Interviewer: The target is a 3'-5' exonuclease from the Fusarium fujikuroi species complex, possibly a single domain: MQNLTSDVEVVNTIQGVKSLADGIAVLNASHRNALPLLYIDIDPQSLGPNGELNLLTIMLCYGPEYRRRLYLVDVNRLANQAFSSRGYYGASLRSILDSASYQKVVFDGVHDLQLMESVSEENSGEPGGWV

The starting minibinder is: KIKKILVKPENYAKVKAAAAAQLAKGAPPKPIESSLIVVERLPDGGFYIYQYDEEEEEDEEYEYDDLPIEQPGFIFAIMDFMDVLNNLERYLNQ

Folding the sequences together gives this model.
């Protein structure tokens, strides 16, 4: 189980984001292990040849065996809809990030390599309120 | 109060082994109280972990060389995610 390749999902559609938000909401409501469910890095690095790939990386850790699933959300493609799209249960990634009801680990201080090139500063113009 | 835990590069293997051993034993983990935990990676390969708590006015920060690991599963999950972030190209390979 050292290799996470089989547990990785790229999320690059609006429906995919809605499904992810719904999945997080369901898992959070039933979360029973003592570890945080969410591990989040908003802009881990610029990987595109033009240097403007914005990636939201989310790992979920849940269940009695500490199952780990990785979601790579393509914010460059989805833009604001990555955060604002609501699933069937009404949750969005924005509401999850803003809510104290979702215990989360946030990574900031990624090495100074490419971080600022990926962020475009403020995607929605809101300073850090959702992290 | 808020504890700030420093994990130095020379302690990396010890911390990881302790966390893995604790998870393998199924020891009951202690719940983490804060809704927001922050990890700050350092240029030397170490990192800080701290709990953000808006109700605390001021906290002292401490450095630890030989940390007693009260939440080994938590540290392991953090280190596992750091591995993902450091190797994203491998995980982006579909």

How does it sit?

Designer: Its second strand pairs with the target's Lys104, Val106 and Asp108 through backbone hydrogen bonds. Its second helix lays Ile78, Phe81, Met82 and Leu85 against the target's sheet, around Phe107. All structures and outcomes here are computed by modelling, not measured.

Interviewer: With isoleucine in place of Phe81 and lysine in place of Arg90, how well does it bind?

Designer: Probably about as well, so the start remains the incumbent. Ile81 keeps the target's Tyr39, Met59 and Phe107 but loses Ile40, Asp41 and Thr57. New packing by the binder's Ile78 may compensate. Position 90 contributes little either way.

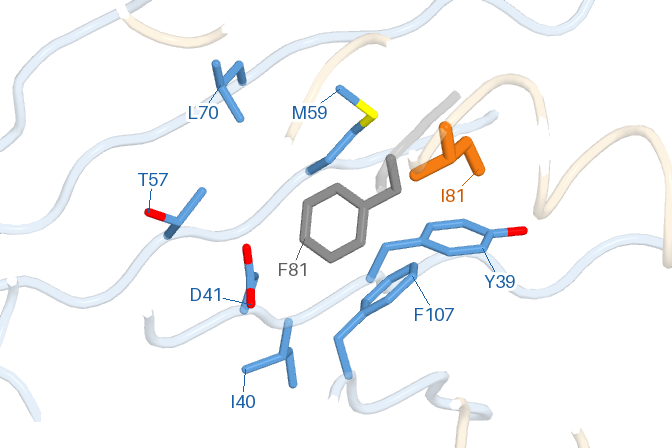
Isoleucine in place of Phe81 near the target's Tyr39, Met59 and Phe107, with the old side chain gray, the new orange and target residues blue. Here and below, any dashes link polar atoms that lie close in one sampled model; a bond that most other predictions lack is treated as absent in the text.

Interviewer: True or false: valine in place of Ile78, with glutamate in place of Arg90, would outperform the incumbent.

Designer: False, a tie is predicted. The shorter valine still reaches the target's Phe107, and Glu90 has no lasting contact.

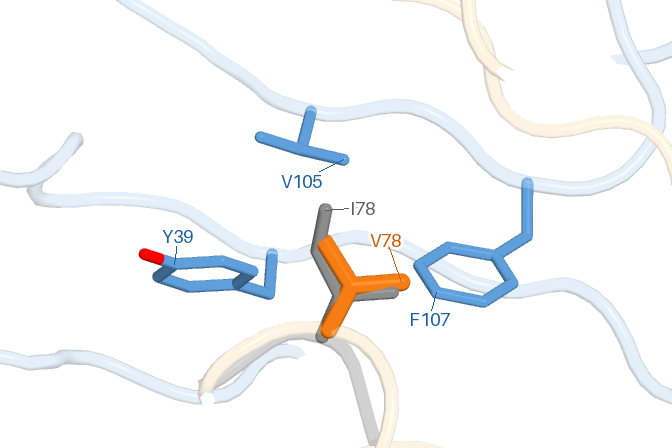
Valine in place of Ile78 near the target's Tyr39, Val105 and Phe107.

Interviewer: Would leucine in place of Phe47 and alanine in place of Phe76 mature affinity?

Designer: Yes, in the prediction, and this becomes the incumbent. The contacts don't explain it: position 47 stays off the target, and position 76 only grazes the target's Arg68 before and after.

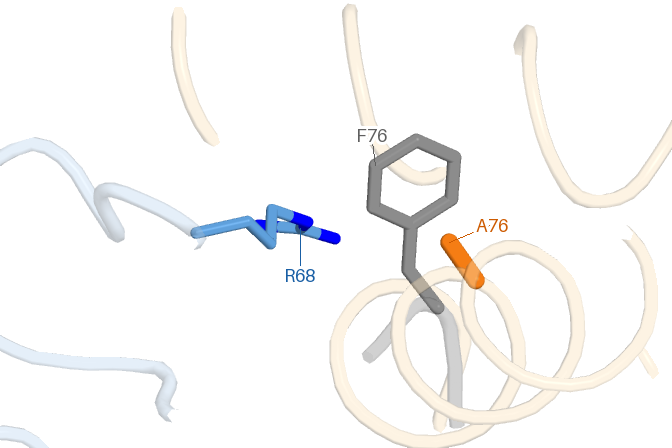
Alanine in place of Phe76 near the target's Arg68.

Interviewer: How would you classify glutamate in place of Leu36, with leucine in place of Glu54?

Designer: Neutral, by prediction. Leu36 rests on the target's Lys104 and Val106, whereas glutamate only brushes Lys104, so that packing seems dispensable here. Position 54 makes no stable contact.

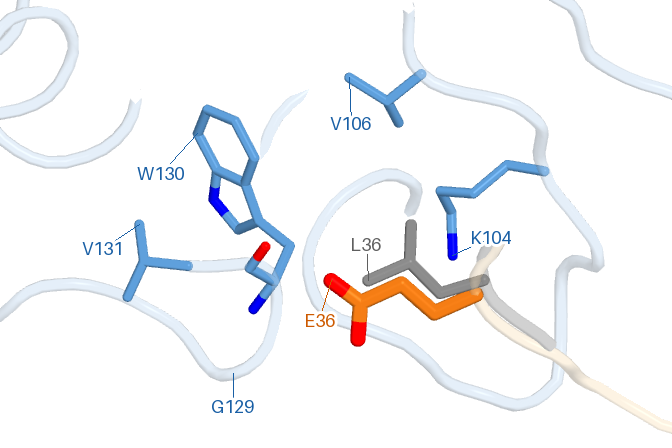
Glutamate in place of Leu36 near the target's Lys104, Val106 and Trp130.

Interviewer: How does it bind with tyrosine in place of Phe81 and isoleucine in place of Leu85?

Designer: Probably less well. Tyr81 trades the target's Ile40 for Leu70, and Ile85 loses Phe107. Burying a hydroxyl could be costly, as could the thinner packing at 85.

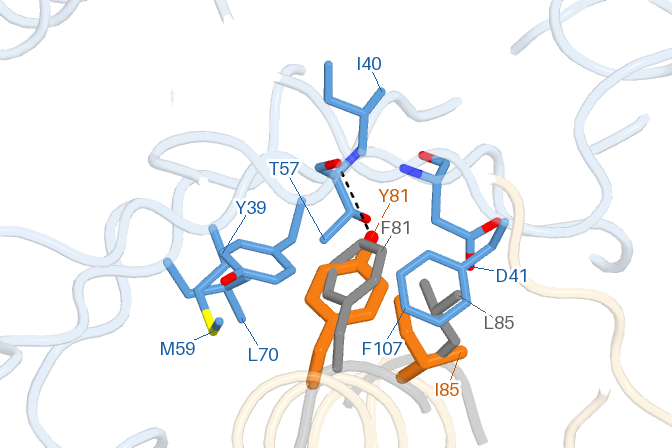
Tyrosine in place of Phe81 and isoleucine in place of Leu85 near the target's Asp41, Thr57 and Phe107.

Interviewer: Would leucine in place of Tyr52 and lysine in place of Glu54 beat the incumbent?

Designer: No, they are expected to tie. Neither original residue holds the target, and the replacements add just a glancing touch from Leu52 to the target's Leu113.

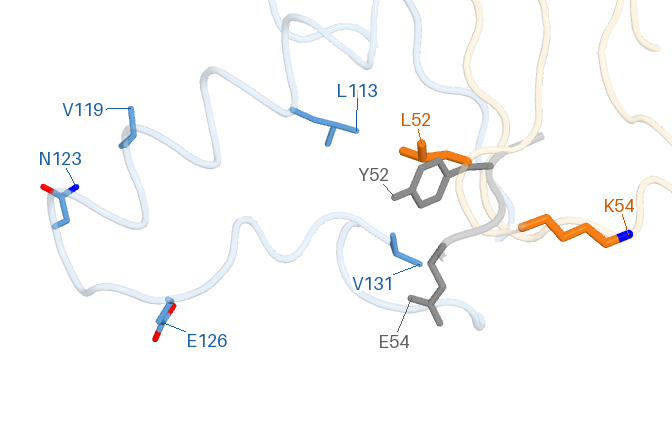
Leucine in place of Tyr52 and lysine in place of Glu54, with the target's Leu113 and Glu126.

Interviewer: Does methionine in place of Val38, with isoleucine in place of Phe81, mature affinity?

Designer: No, predicted affinity erodes. Met38 reaches the target's Gly109, Val110 and Leu113, while Ile81 again sheds Ile40, Asp41 and Thr57. Ile81 was tolerated earlier, so methionine or the combination may be responsible, despite the added packing.

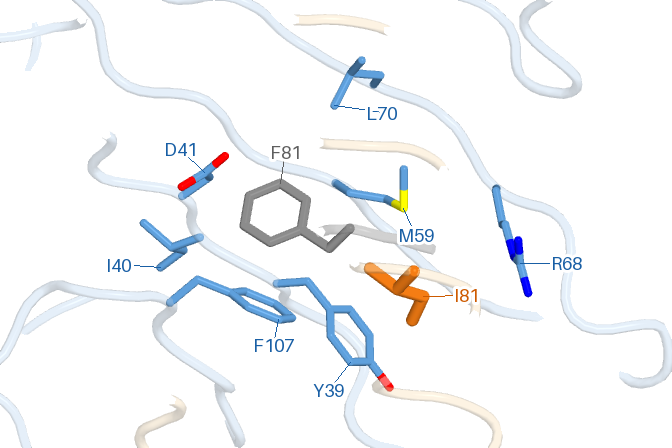
Isoleucine in place of Phe81 near the target's Tyr39, Met59 and Phe107.

Interviewer: Are aspartate in place of Phe74 and arginine in place of Leu88 enhancing, neutral or detrimental?

Designer: Detrimental, the model says. Leu88 has little contact, while Arg88 forms salt bridges with the target's Asp41 and Asp43 and a hydrogen bond to Thr57. But Asp74 gives up the target's Pro36 and Val105 for Leu35. Replacing an aromatic ring with a charge on that nonpolar patch may outweigh the bridges.

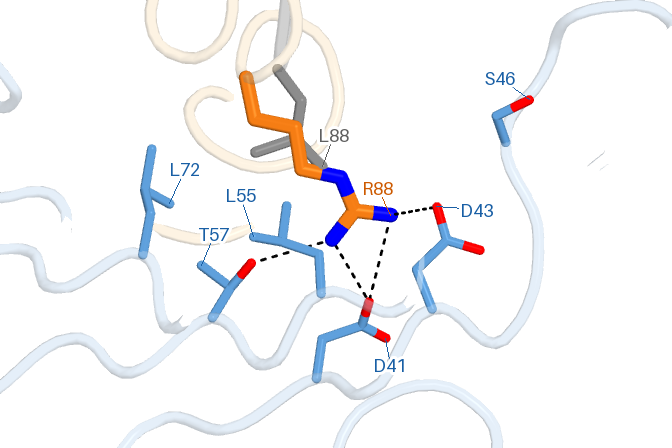
Arginine in place of Leu88 near the target's Asp41, Asp43 and Thr57.

Interviewer: How is binding with leucine in place of Pro31 and glutamine in place of Glu55?

Designer: Probably much the same. Either residue at 31 skims the target's Ala34, and position 55 stays clear.

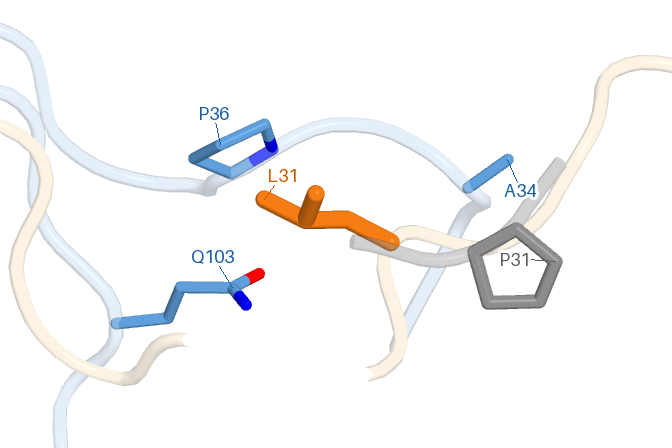
Leucine in place of Pro31 near the target's Ala34 and Pro36.

Interviewer: True or false: tyrosine in place of Phe81, with isoleucine in place of Leu92, outperforms the incumbent.

Designer: False, it is predicted to underperform. Tyr81 keeps the ring's packing and adds hydrogen bonds to the target's backbone at Tyr39, Asp41 and Thr57. Ile92, however, largely lets go of the target's Leu53, Leu55 and Leu72. Both tyrosine designs fall short, which casts suspicion on it, but each also alters a packed leucine.

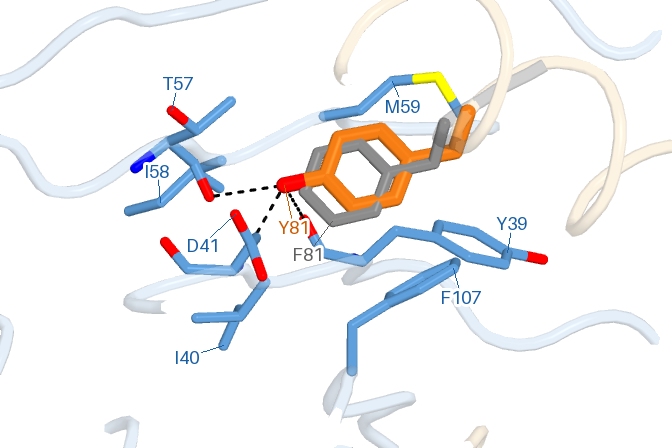
Tyrosine in place of Phe81 near the target's Tyr39, Asp41 and Thr57.

Interviewer: Would glutamine in place of Lys30 and asparagine in place of Ser35 mature affinity?

Designer: No, computed affinity stays flat. Position 30 remains marginal. Asn35 preserves the packing on the target's Ala100 and the bond to Lys104, which runs between backbones and needs no particular side chain.

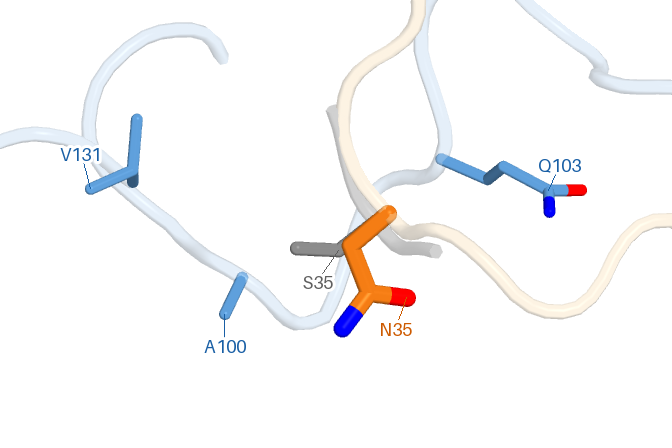
Asparagine in place of Ser35 near the target's Ala100 and Gln103.

Interviewer: What class of effect comes from asparagine in place of Phe81 and phenylalanine in place of Tyr91?

Designer: Neutral, as modelled. Asn81 retains only the target's Tyr39 and Met59 and adds a hydrogen bond to Arg68. Phe91 keeps Thr5 but loses Leu4, Val8 and Leu70. A new salt bridge from the binder's Arg41 to the target's Asp41 might offset this, though it also appears in losing designs.

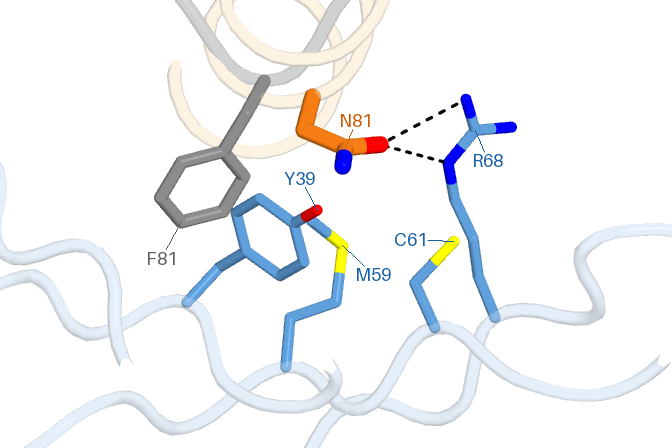
Asparagine in place of Phe81, with the old binder overlaid on the new pose, near the target's Tyr39, Met59 and Arg68.

Interviewer: How well does it bind with serine in place of Ile37 and tyrosine in place of Asp80?

Designer: Likely as well as before. Ser37 maintains the backbone pairing with the target's Lys104 and Val106. Tyr80 exchanges a salt bridge to the target's Arg68 for packing on Arg68 and Met59, perhaps an even trade.

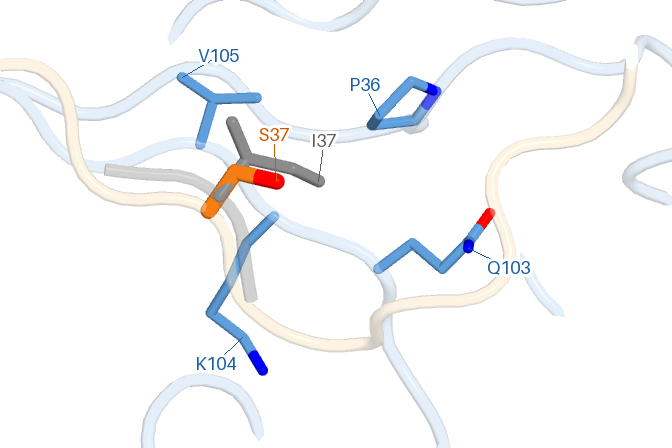
Serine in place of Ile37 near the target's Lys104 and Val105.

Interviewer: Would arginine in place of Lys16 and lysine in place of Glu33 outperform the incumbent?

Designer: Yes, by prediction, so both mutations carry forward. Arg16 now brushes the target's Met1, and position 33 still just grazes Gln103. Elsewhere, the binder's Leu36 gains the target's Trp130, and Asp80 gains Met1. The benefit may be indirect, and neither mutation can be credited alone.

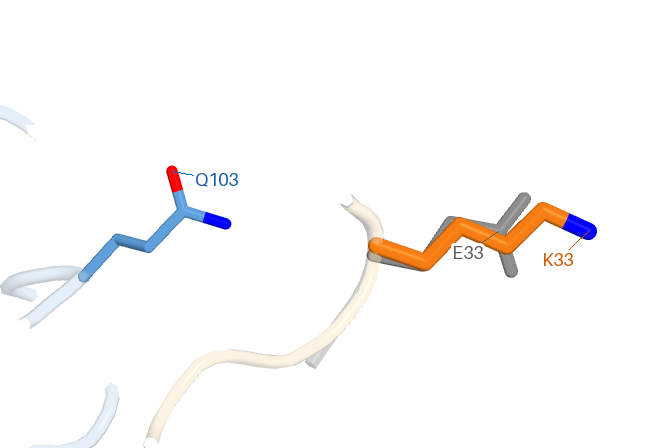
Lysine in place of Glu33 near the target's Gln103.

Interviewer: Are proline in place of Ser34 and isoleucine in place of Val38 affinity-maturing?

Designer: No, expected affinity holds level. Pro34 keeps the backbone hydrogen bond to the target's Gln103, and Ile38, like valine, hardly meets the target's Val106.

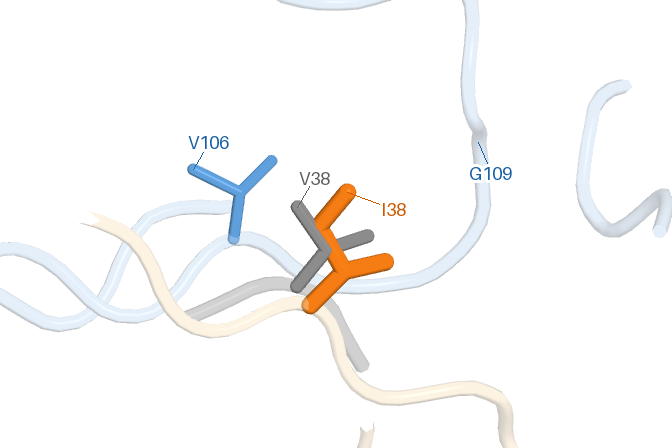
Isoleucine in place of Val38 near the target's Val106 and Gly109.

Interviewer: How do you classify alanine in place of Leu36, with tyrosine in place of Gln94?

Designer: Detrimental, in the model. Alanine loses the target's Val106 and Trp130 and scarcely reaches Lys104, while Tyr94 drops faint contacts with Thr5 and Val8. Glutamate at 36 was tolerated before the Trp130 contact arose, so leucine may matter more now, or Tyr94 may share the blame.

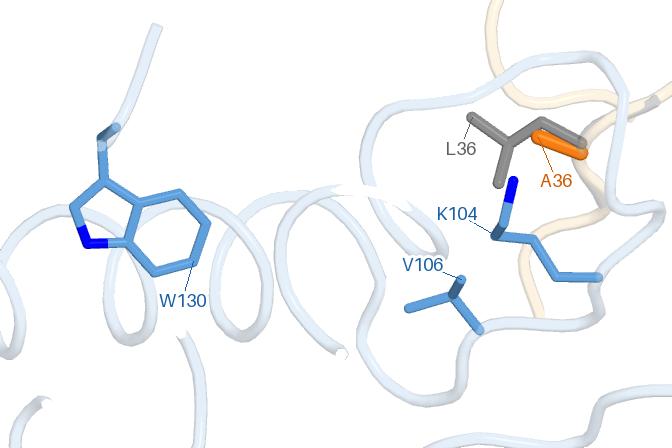
Alanine in place of Leu36 near the target's Lys104, Val106 and Trp130.

Interviewer: How does it bind with lysine in place of Arg41 and leucine in place of Phe81?

Designer: Probably about equally. Lys41 stays on the target's Phe107 but loses the salt bridge and hydrogen bond to Asp108. Leu81 holds the target's Tyr39, Ile40, Met59 and Phe107, releasing Asp41 and Thr57. Extra packing from the binder's Phe74, Ile78 and Asp80 may compensate.

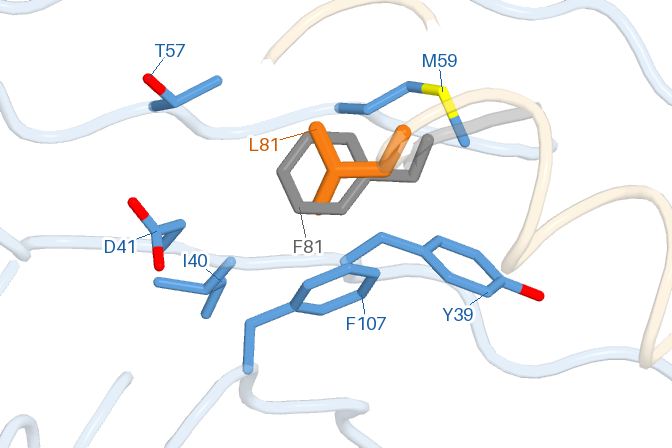
Leucine in place of Phe81 near the target's Tyr39, Met59 and Phe107.

Interviewer: Which design comes out best?

Designer: The one carrying Leu47, Ala76, Arg16 and Lys33. It is predicted to bind better than the start, with a confidently modelled interface: KIKKILVKPENYAKVRAAAAAQLAKGAPPKPIKSSLIVVERLPDGGLYIYQYDEEEEEDEEYEYDDLPIEQPGFIAAIMDFMDVLNNLERYLNQ

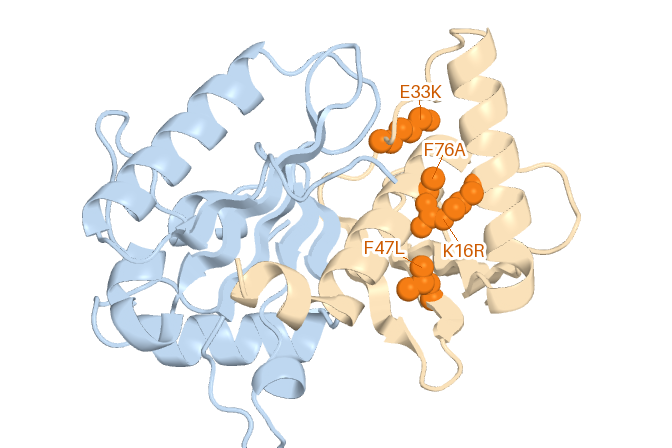
The final complex, with the target pale blue, the binder pale orange and side chains that differ from the start as orange spheres.

Interviewer: What does this target want from a binder?

Designer: The predictions favor a strand pairing through positions 35, 37 and 39 with the target's Lys104, Val106 and Asp108. Side chains at 35 and 37 can vary, while leucine at 36 looks worth keeping. They also favor a largely nonpolar helix face, with Ile78, Phe81, Met82 and Leu85 around the target's Phe107, flanked by Phe74 and Leu92. Phenylalanine fills the site at 81 broadly, though isoleucine, leucine and asparagine each appear in tied designs.

Since mutations come in pairs, the cautions are tentative: avoid tyrosine at 81, isoleucine at 85 or 92, methionine at 38, alanine at 36, and aspartate at 74 combined with arginine at 88. Added hydrogen bonds and salt bridges do not ensure better predicted binding, and both gains come from mutations at or beyond the interface's edge.